# Shaping a minibinder for a (2Fe-2S)-binding protein

The target is a (2Fe-2S)-binding protein from Pseudomonadota, or possibly one domain of it.

Target sequence: MRDFQYLCDIQEVQEDKATIVQIGKRSIGVFKLNDGSIHALLNLCPHKGAALCEGPVCGTTKETNDYEFEYIQRNEIIRCAWHGWEFDIKTGEFIVDRKIKARKFLTEIKNQKVYIKLSS

The site consists of strands and nearby loops, with exposed backbone and aromatic side chains flanked by charged residues. A 65-residue minibinder meets it with its second strand, its first helix and the loop between them.

Starting binder sequence: GPSSSEYTKFIAYKLDKNGNVIEEKKVKAKNIKKADADDFMRSISRYIAKTGNDYIEPDDNAEFV

Here is the predicted structure of the unmutated complex.
């Protein structure tokens, strides 16, 4: 819990879209994934600076063979509304090139409250 | 149902500059719920039909998870 601060109540966190929380000068997207885990990303797309977390939560597509695909990571991807860049919510990584990342913060749950470590 | 394929079938079309279909490709994808279909079609257009004249749609008999 060291360096964690209160972010929001867990009851405020939606499963099908980010819950947007202002904390200081930052806009934070808070996500609850299918496994119940909570994740926080800065609401800023590293591509062109759009409000990343206000885009749709979705899955992504993996090519398995020639002209064959699988829809994977349902509800684990945040897609920027401007240019469709897709980021893994768990890691912050851009799906196409994992060296490019949205800003991700550590979170903890205690007593039905979500805490965030902004230095993380 | 029991007769369902594990894959959902789509058709990708390549168009010429006048809008005529010049190529048709069958595409298969699994783990597609009906609610995911639009998202899936948007996500794969970057891989299959990268020109502005191409599109993809479900096959007439497409089945979803």
């Amino acid at each position: 819990m060291r360096d964690f601060q209160y972010l929001c109540d867990i009851q405020e966190v939606q499963e099908d879209k980010a819950t947007i929380v202002q904390i200081g000068k930052r806009s934070i997207g808070v996500f609850k994934l299918n496994d119940g885990s909570i994740h926080a990303l800065l609401n800023l797309c590293p591509h062109k600076g759009a409000a990343l977390c206000e885009g749709p939560v979705c899955g992504t597509t993996k090519e398995t063979n020639d002209y064959e695909f699988e829809y994977i990571q349902r509800n684990e991807i945040i897609r920027c509304a401007w240019h469709g860049w897709e980021f893994d919510i768990k890691t912050g990584e851009f799906i196409v090139d994992r060296k490019i990342k949205a800003r991700k913060f550590l979170t903890e749950i205690k007593n039905q409250k979500v805490y965030i470590k902004l230095s993380s | 149902g029991p007769s369902s394929s594990e894959y959902t079938k789509f058709i990708a079309y390549k168009l010429d500059k006048n809008g005529n279909v010049i190529e048709e490709k069958k595409v298969k994808a699994k783990n597609i719920k009906k609610a995911d279909a639009d998202d899936f079609m948007r996500s794969i257009s970057r891989y299959i039909a990268k020109t502005g004249n191409d599109y993809i749609e479900p096959d007439d008999n497409a089945e979803f998870v």

All structures and binding effects described here come from computation, not measurement.

## p.Ala29Gln

What does p.Ala29Gln do to complex formation with the target?

Complex formation is predicted to be strongly disfavoured. Ala29, in the binder's second strand, rests against target Phe69, and its neighbours hydrogen-bond to the target backbone. Glutamine yields no reliable bound arrangement, possibly because a longer, polar side chain has no room beside the paired strands.

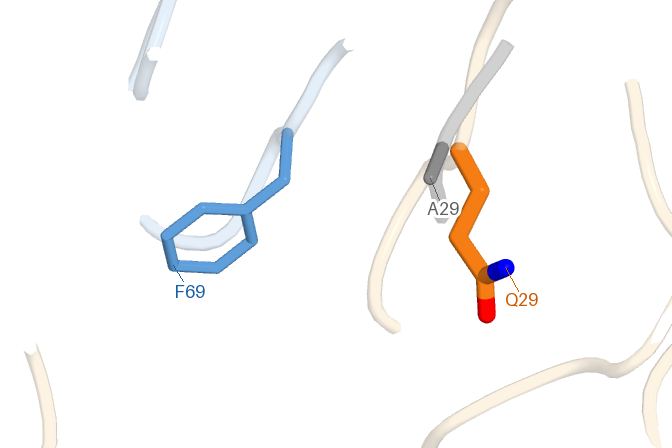
Close-up of p.Ala29Gln and target Phe69, with the old side chain gray, the new one orange and the target blue. Dashes in these pictures mark polar contacts in a single prediction; the description keeps to bonds found in a majority of the models.

## p.Arg46Tyr

Does the p.Arg46Tyr candidate outperform the running best at binding?

No, it is predicted to underperform badly. Arg46, on the binder's helix, forms a salt bridge with target Glu86. Tyrosine replaces that flexible, positive side chain with a neutral ring. The complex cannot be modelled with confidence, so either lost charge or awkward shape could be responsible.

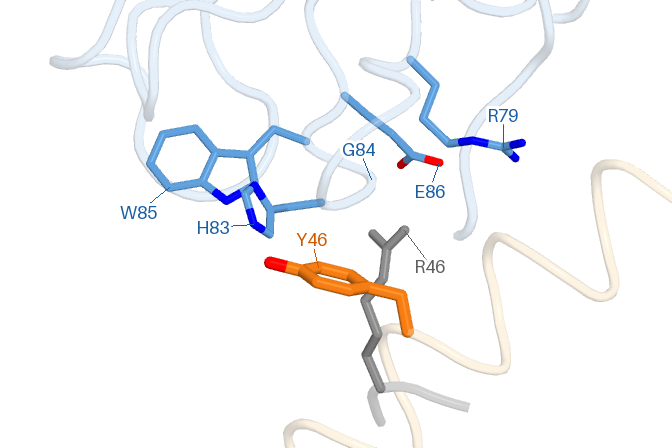
The p.Arg46Tyr mutation with target Arg79, His83, Gly84, Trp85 and Glu86.

## p.Asp36Tyr

Would p.Asp36Tyr be preferred over the running best for engaging the target?

No, the running best is expected to bind far better. Binder Asp36, on the helix, lies against target Tyr71 and Arg74 and forms a salt bridge with the arginine. Tyrosine removes the charge and adds bulk, which may explain why no dependable pose emerges.

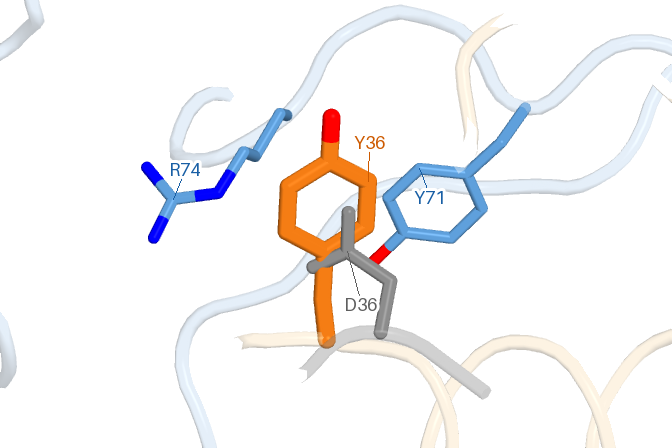
The p.Asp36Tyr mutation beside target Tyr71 and Arg74.

## p.Ile44Ala

I need a binder at least as good as the running best. Does p.Ile44Ala clear that bar?

Yes, and it is predicted to surpass it. Ile44 on the binder's helix contacts target Phe69, whereas alanine only grazes target Thr61. Binder Ile48, however, now settles against target Tyr67, suggesting that a smaller side chain lets the helix seat more comfortably. This mutation is carried forward.

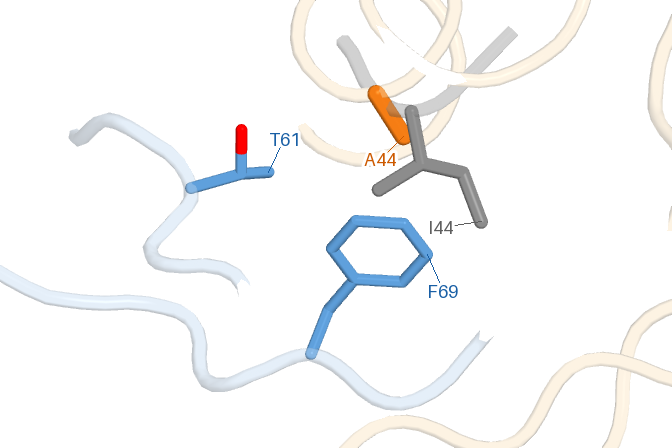
The p.Ile44Ala mutation with target Thr61 and Phe69.

## p.Asp36Arg

Does p.Asp36Arg cost us anything in binding to the target?

Yes, a great deal of predicted binding is lost. Binder Asp36 pairs with the positive charge of target Arg74, and arginine puts a long, positive side chain in its place. Repulsion or crowding is plausible, although the modelled complex is too uncertain to show either.

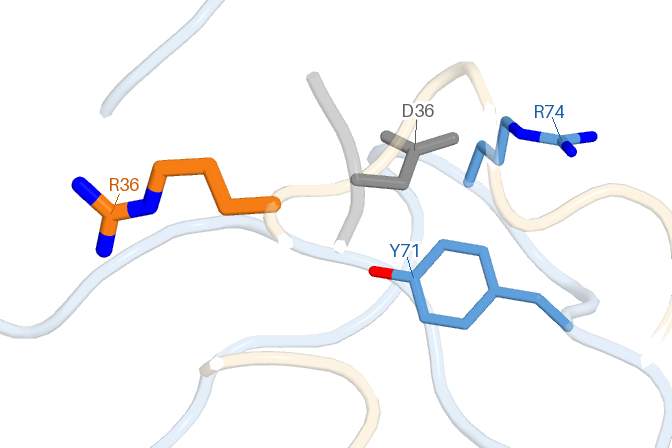
The p.Asp36Arg mutation beside target Tyr71 and Arg74.

## p.Lys33Thr

How does p.Lys33Thr affect complex formation?

Complex formation is predicted to be disfavoured. Lys33, in the binder's loop, lies along target Arg74 despite their like charges, while threonine hardly reaches it. Binder Asp39 and Arg42 also lose their packing with target Cys58 and Arg79, respectively, and binder Ser43 loses its hydrogen bond to the backbone of target Thr61. These contacts apparently outweigh any relief from repulsion.

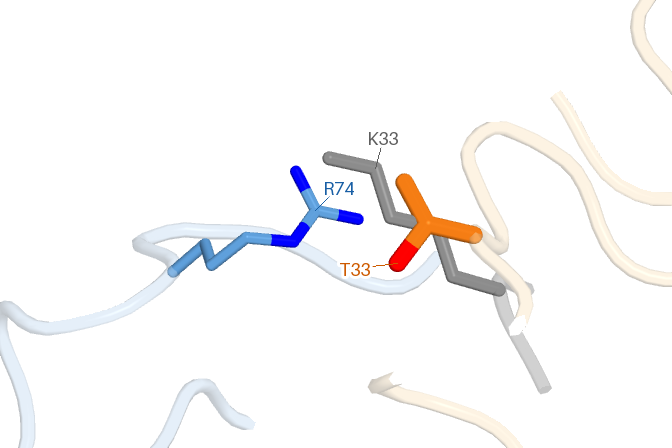
The p.Lys33Thr mutation with target Arg74.

## p.Ala29Met

Does the p.Ala29Met candidate outperform the running best?

No, it is predicted to underperform by a wide margin. Methionine is hydrophobic and might seem suited to target Phe69, which binder Ala29 touches, yet it gives no trustworthy pose. Since polar glutamine also fares poorly here, size is the likelier obstacle.

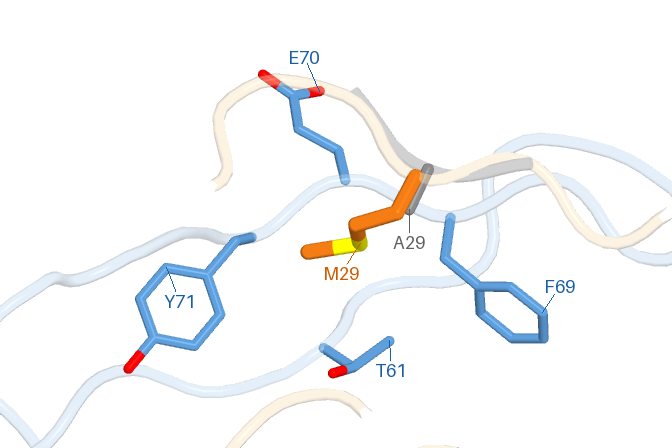
The p.Ala29Met mutation among target Thr61, Phe69, Glu70 and Tyr71.

## p.Arg46Asn

Would p.Arg46Asn be preferred for engaging the target?

No, the running best is predicted to bind better. There, binder Arg46 hydrogen-bonds to target Thr60 and Thr61 and pairs with Glu86. The shorter, neutral asparagine bonds to the backbone of target Gly84 instead. Binder Tyr47 gains a hydrogen bond to target Glu63, but the binder's loop loses Asn31's bond to target Tyr71 and Lys33's contact with target Arg74. Together with the tyrosine result, this suggests that arginine's reach and polar tip suit the position.

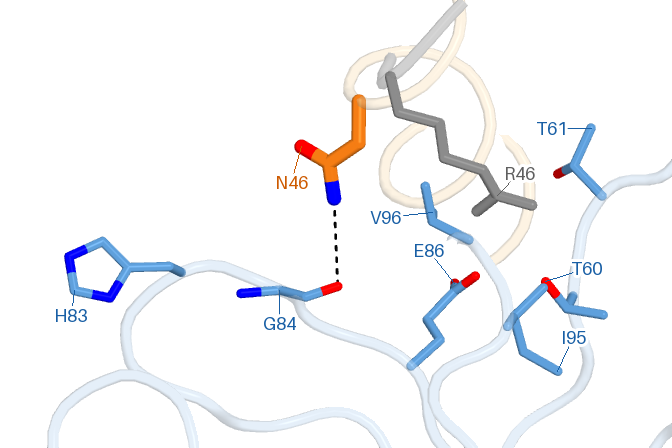
The p.Arg46Asn mutation with target residues including Thr60, Thr61, Gly84 and Glu86.

## p.Lys28Pro

If I need to at least match the running best, does p.Lys28Pro clear the bar?

No, its predicted binding falls far short. Binder Lys28 joins the strands through backbone hydrogen bonds with target Tyr67 and Phe69, and forms a salt bridge with target Glu68. Proline keeps the Phe69 bond and still touches Glu68, but lacks the amide hydrogen for the Tyr67 bond and the charge for the bridge. Binder Arg42 also loses its packing with target Arg79. New contacts between binder Tyr7 and target Glu68 do not compensate, probably because the strand pairing is weakened.

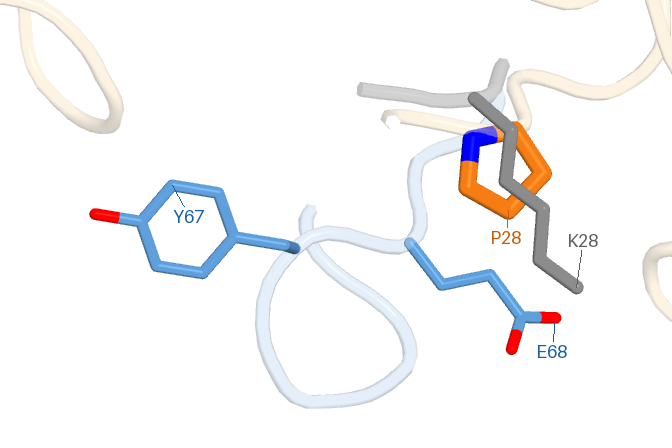
The p.Lys28Pro mutation beside target Tyr67 and Glu68.

## p.Ile32Val

Does p.Ile32Val cost us any binding?

No, it is predicted to gain binding. Ile32 in the binder's loop leans on target Tyr71, while valine, a carbon smaller, only brushes target Tyr71 and Arg74. The contacts do not explain the improvement. The mutation joins p.Ile44Ala in the running best.

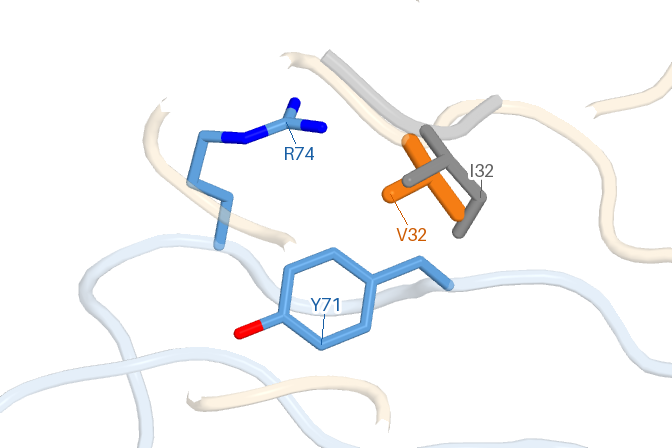
The p.Ile32Val mutation with target Tyr71 and Arg74.

## p.Asn31Leu

What outcome should we expect from p.Asn31Leu?

Complex formation is predicted to be heavily disfavoured. Asn31 in the binder's loop hydrogen-bonds to the backbone of target Tyr71, while its own backbone bonds to target Arg74. Leucine is similar in size but nonpolar, and retains only a faint contact with Tyr71. Binder Asp39 gains packing and a hydrogen bond with that tyrosine, apparently too little to replace the loop's anchoring.

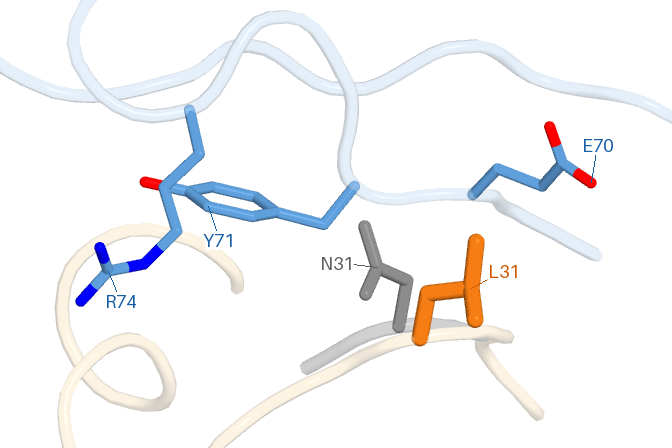
The p.Asn31Leu mutation with target Glu70, Tyr71 and Arg74.

## p.Ala44Gly

Does the p.Ala44Gly candidate outperform the running best at binding?

No, it is predicted to underperform severely. Binder Ala44 lightly touches target Thr61, and glycine makes no lasting contact. Binder Arg42 and Ser43 lose packing with target Arg79 and Thr61, respectively, although binder Asp39 gains a hydrogen bond to target Tyr71. Glycine's flexibility tends to destabilise helices, so alanine may strike a balance, supporting the helix without isoleucine's bulk.

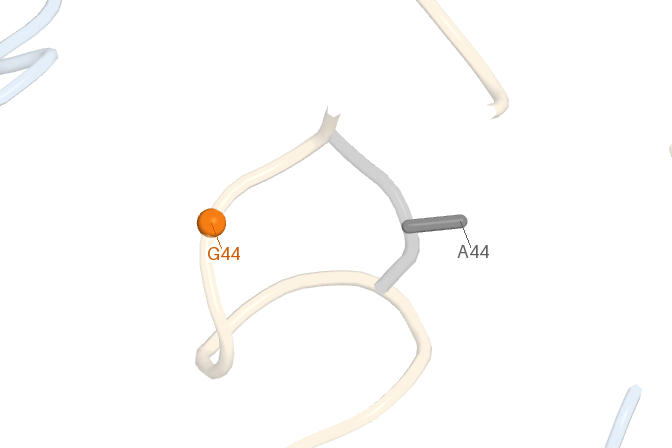
The p.Ala44Gly mutation, with the old binder laid onto the new pose and no target residue near enough to draw.

## p.Tyr47Lys

Would p.Tyr47Lys be preferred over the running best?

No, neither is predicted to bind appreciably better. Like Tyr47 on the binder's helix, lysine contacts target Phe69 and bonds to the backbone of target Thr61. It adds hydrogen bonds to the side chains of target Thr60 and Thr61. Meanwhile, binder Arg46 exchanges its salt bridge with target Glu86 for contacts with target His83 and Gly84. Gains and losses seem to cancel, and Tyr47 stays.

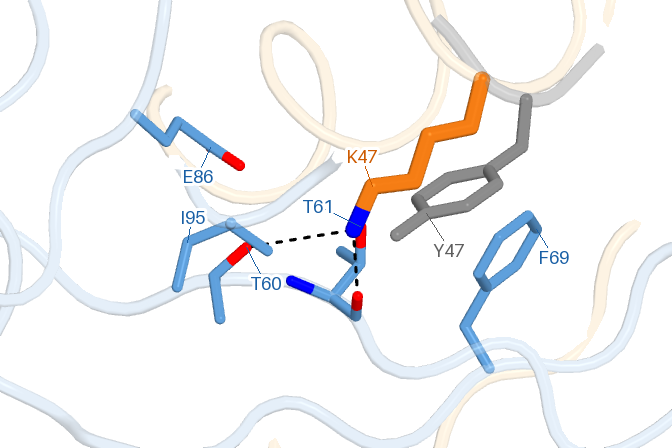
The p.Tyr47Lys mutation among target Thr60, Thr61, Phe69, Glu86 and Ile95.

## p.Asp36Val

I need binding at least as good as the running best offers. Does p.Asp36Val deliver?

No, it is predicted to fall well short. Valine preserves binder Asp36's packing against target Tyr71 and Arg74 but cannot form the salt bridge. Nearby, binder Asn31 switches its hydrogen bond from target Tyr71 to Glu70, binder Lys33 loses packing with target Arg74, and binder Asp39 shifts from target Cys58 to Tyr71. Tyrosine, arginine and valine all remove the negative charge at position 36, making that the likeliest common cause.

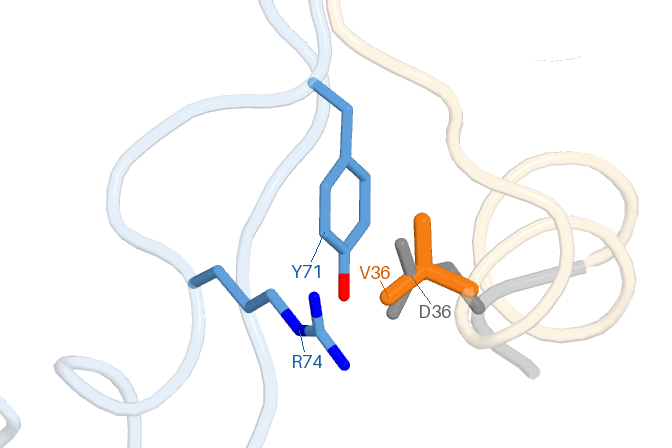
The p.Asp36Val mutation beside target Tyr71 and Arg74.

## p.Thr51Lys

Does p.Thr51Lys cost us anything at the target?

No, predicted binding improves. Thr51 on the binder's helix has no consistent contact with the target. Lysine forms salt bridges with target Glu63 and Asp66 and lies against Tyr67, to which binder Asn53 now hydrogen-bonds. Its length and positive charge appear well matched to this acidic patch, and the mutation is carried forward.

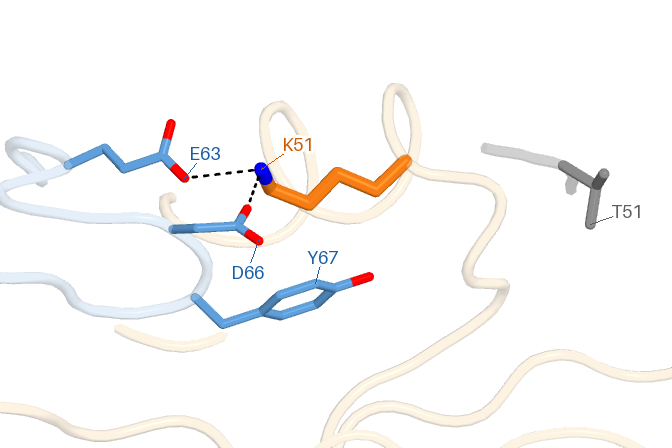
The p.Thr51Lys mutation with target Glu63, Asp66 and Tyr67, the old binder laid onto the new pose.

## p.Lys26Thr

What does p.Lys26Thr mean for complex formation?

Complex formation is predicted to be disfavoured. At this position in the binder's strand, lysine and threonine both merely skim target Tyr67. Binder Val27 loses its packing against Tyr67, while binder Val32 and Ala44 gain packing with target Tyr71 and Phe69, respectively. These mixed changes offer no clear explanation, and Lys26 stays.

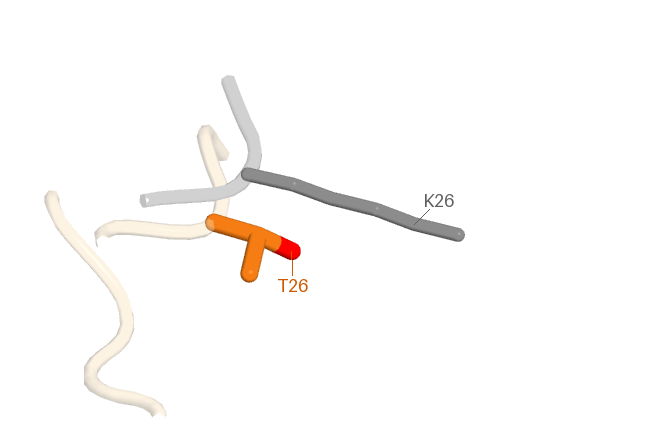
The p.Lys26Thr mutation, with no target residue near enough to draw.

## The overall best design

The best candidate combines p.Ile32Val, p.Ile44Ala and p.Thr51Lys. It is predicted to bind far better than the starting design, and its interface is modelled with confidence.

Final binder sequence: GPSSSEYTKFIAYKLDKNGNVIEEKKVKAKNVKKADADDFMRSASRYIAKKGNDYIEPDDNAEFV

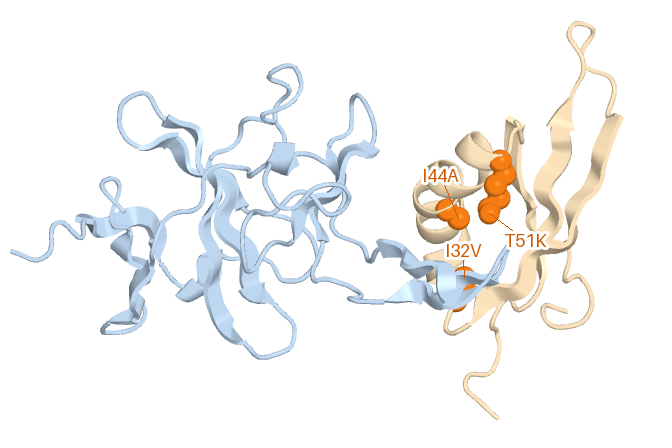
The whole final complex, with the target pale blue, the binder pale orange and the side chains that differ from the start as orange spheres.

## What does this target want from a binder?

The predictions favour a strand that pairs with the backbone of target Tyr67, Phe69 and Tyr71 through binder Lys28 and Lys30, with a small alanine between them. Binder Val27, Phe40 and Ile48 supply hydrophobic packing against the target's aromatic rings. In the binder's loop, the preferred residues are a hydrogen-bonding asparagine at 31, valine over isoleucine at 32, and lysine over threonine at 33.

Along the helix, the predictions favour complementary charges: binder Asp36 for target Arg74, binder Arg46 near target Glu86 and the threonines at 60 and 61, and binder Lys51 for target Glu63 and Asp66. Alanine does best of the residues tried at binder position 44, while 47 accepts tyrosine or lysine.

They weigh against proline at binder position 28, larger side chains at 29, leucine at 31, glycine at 44 and, for less clear reasons, threonine at 26. Every replacement tried for Asp36 or Arg46 also weakens predicted binding.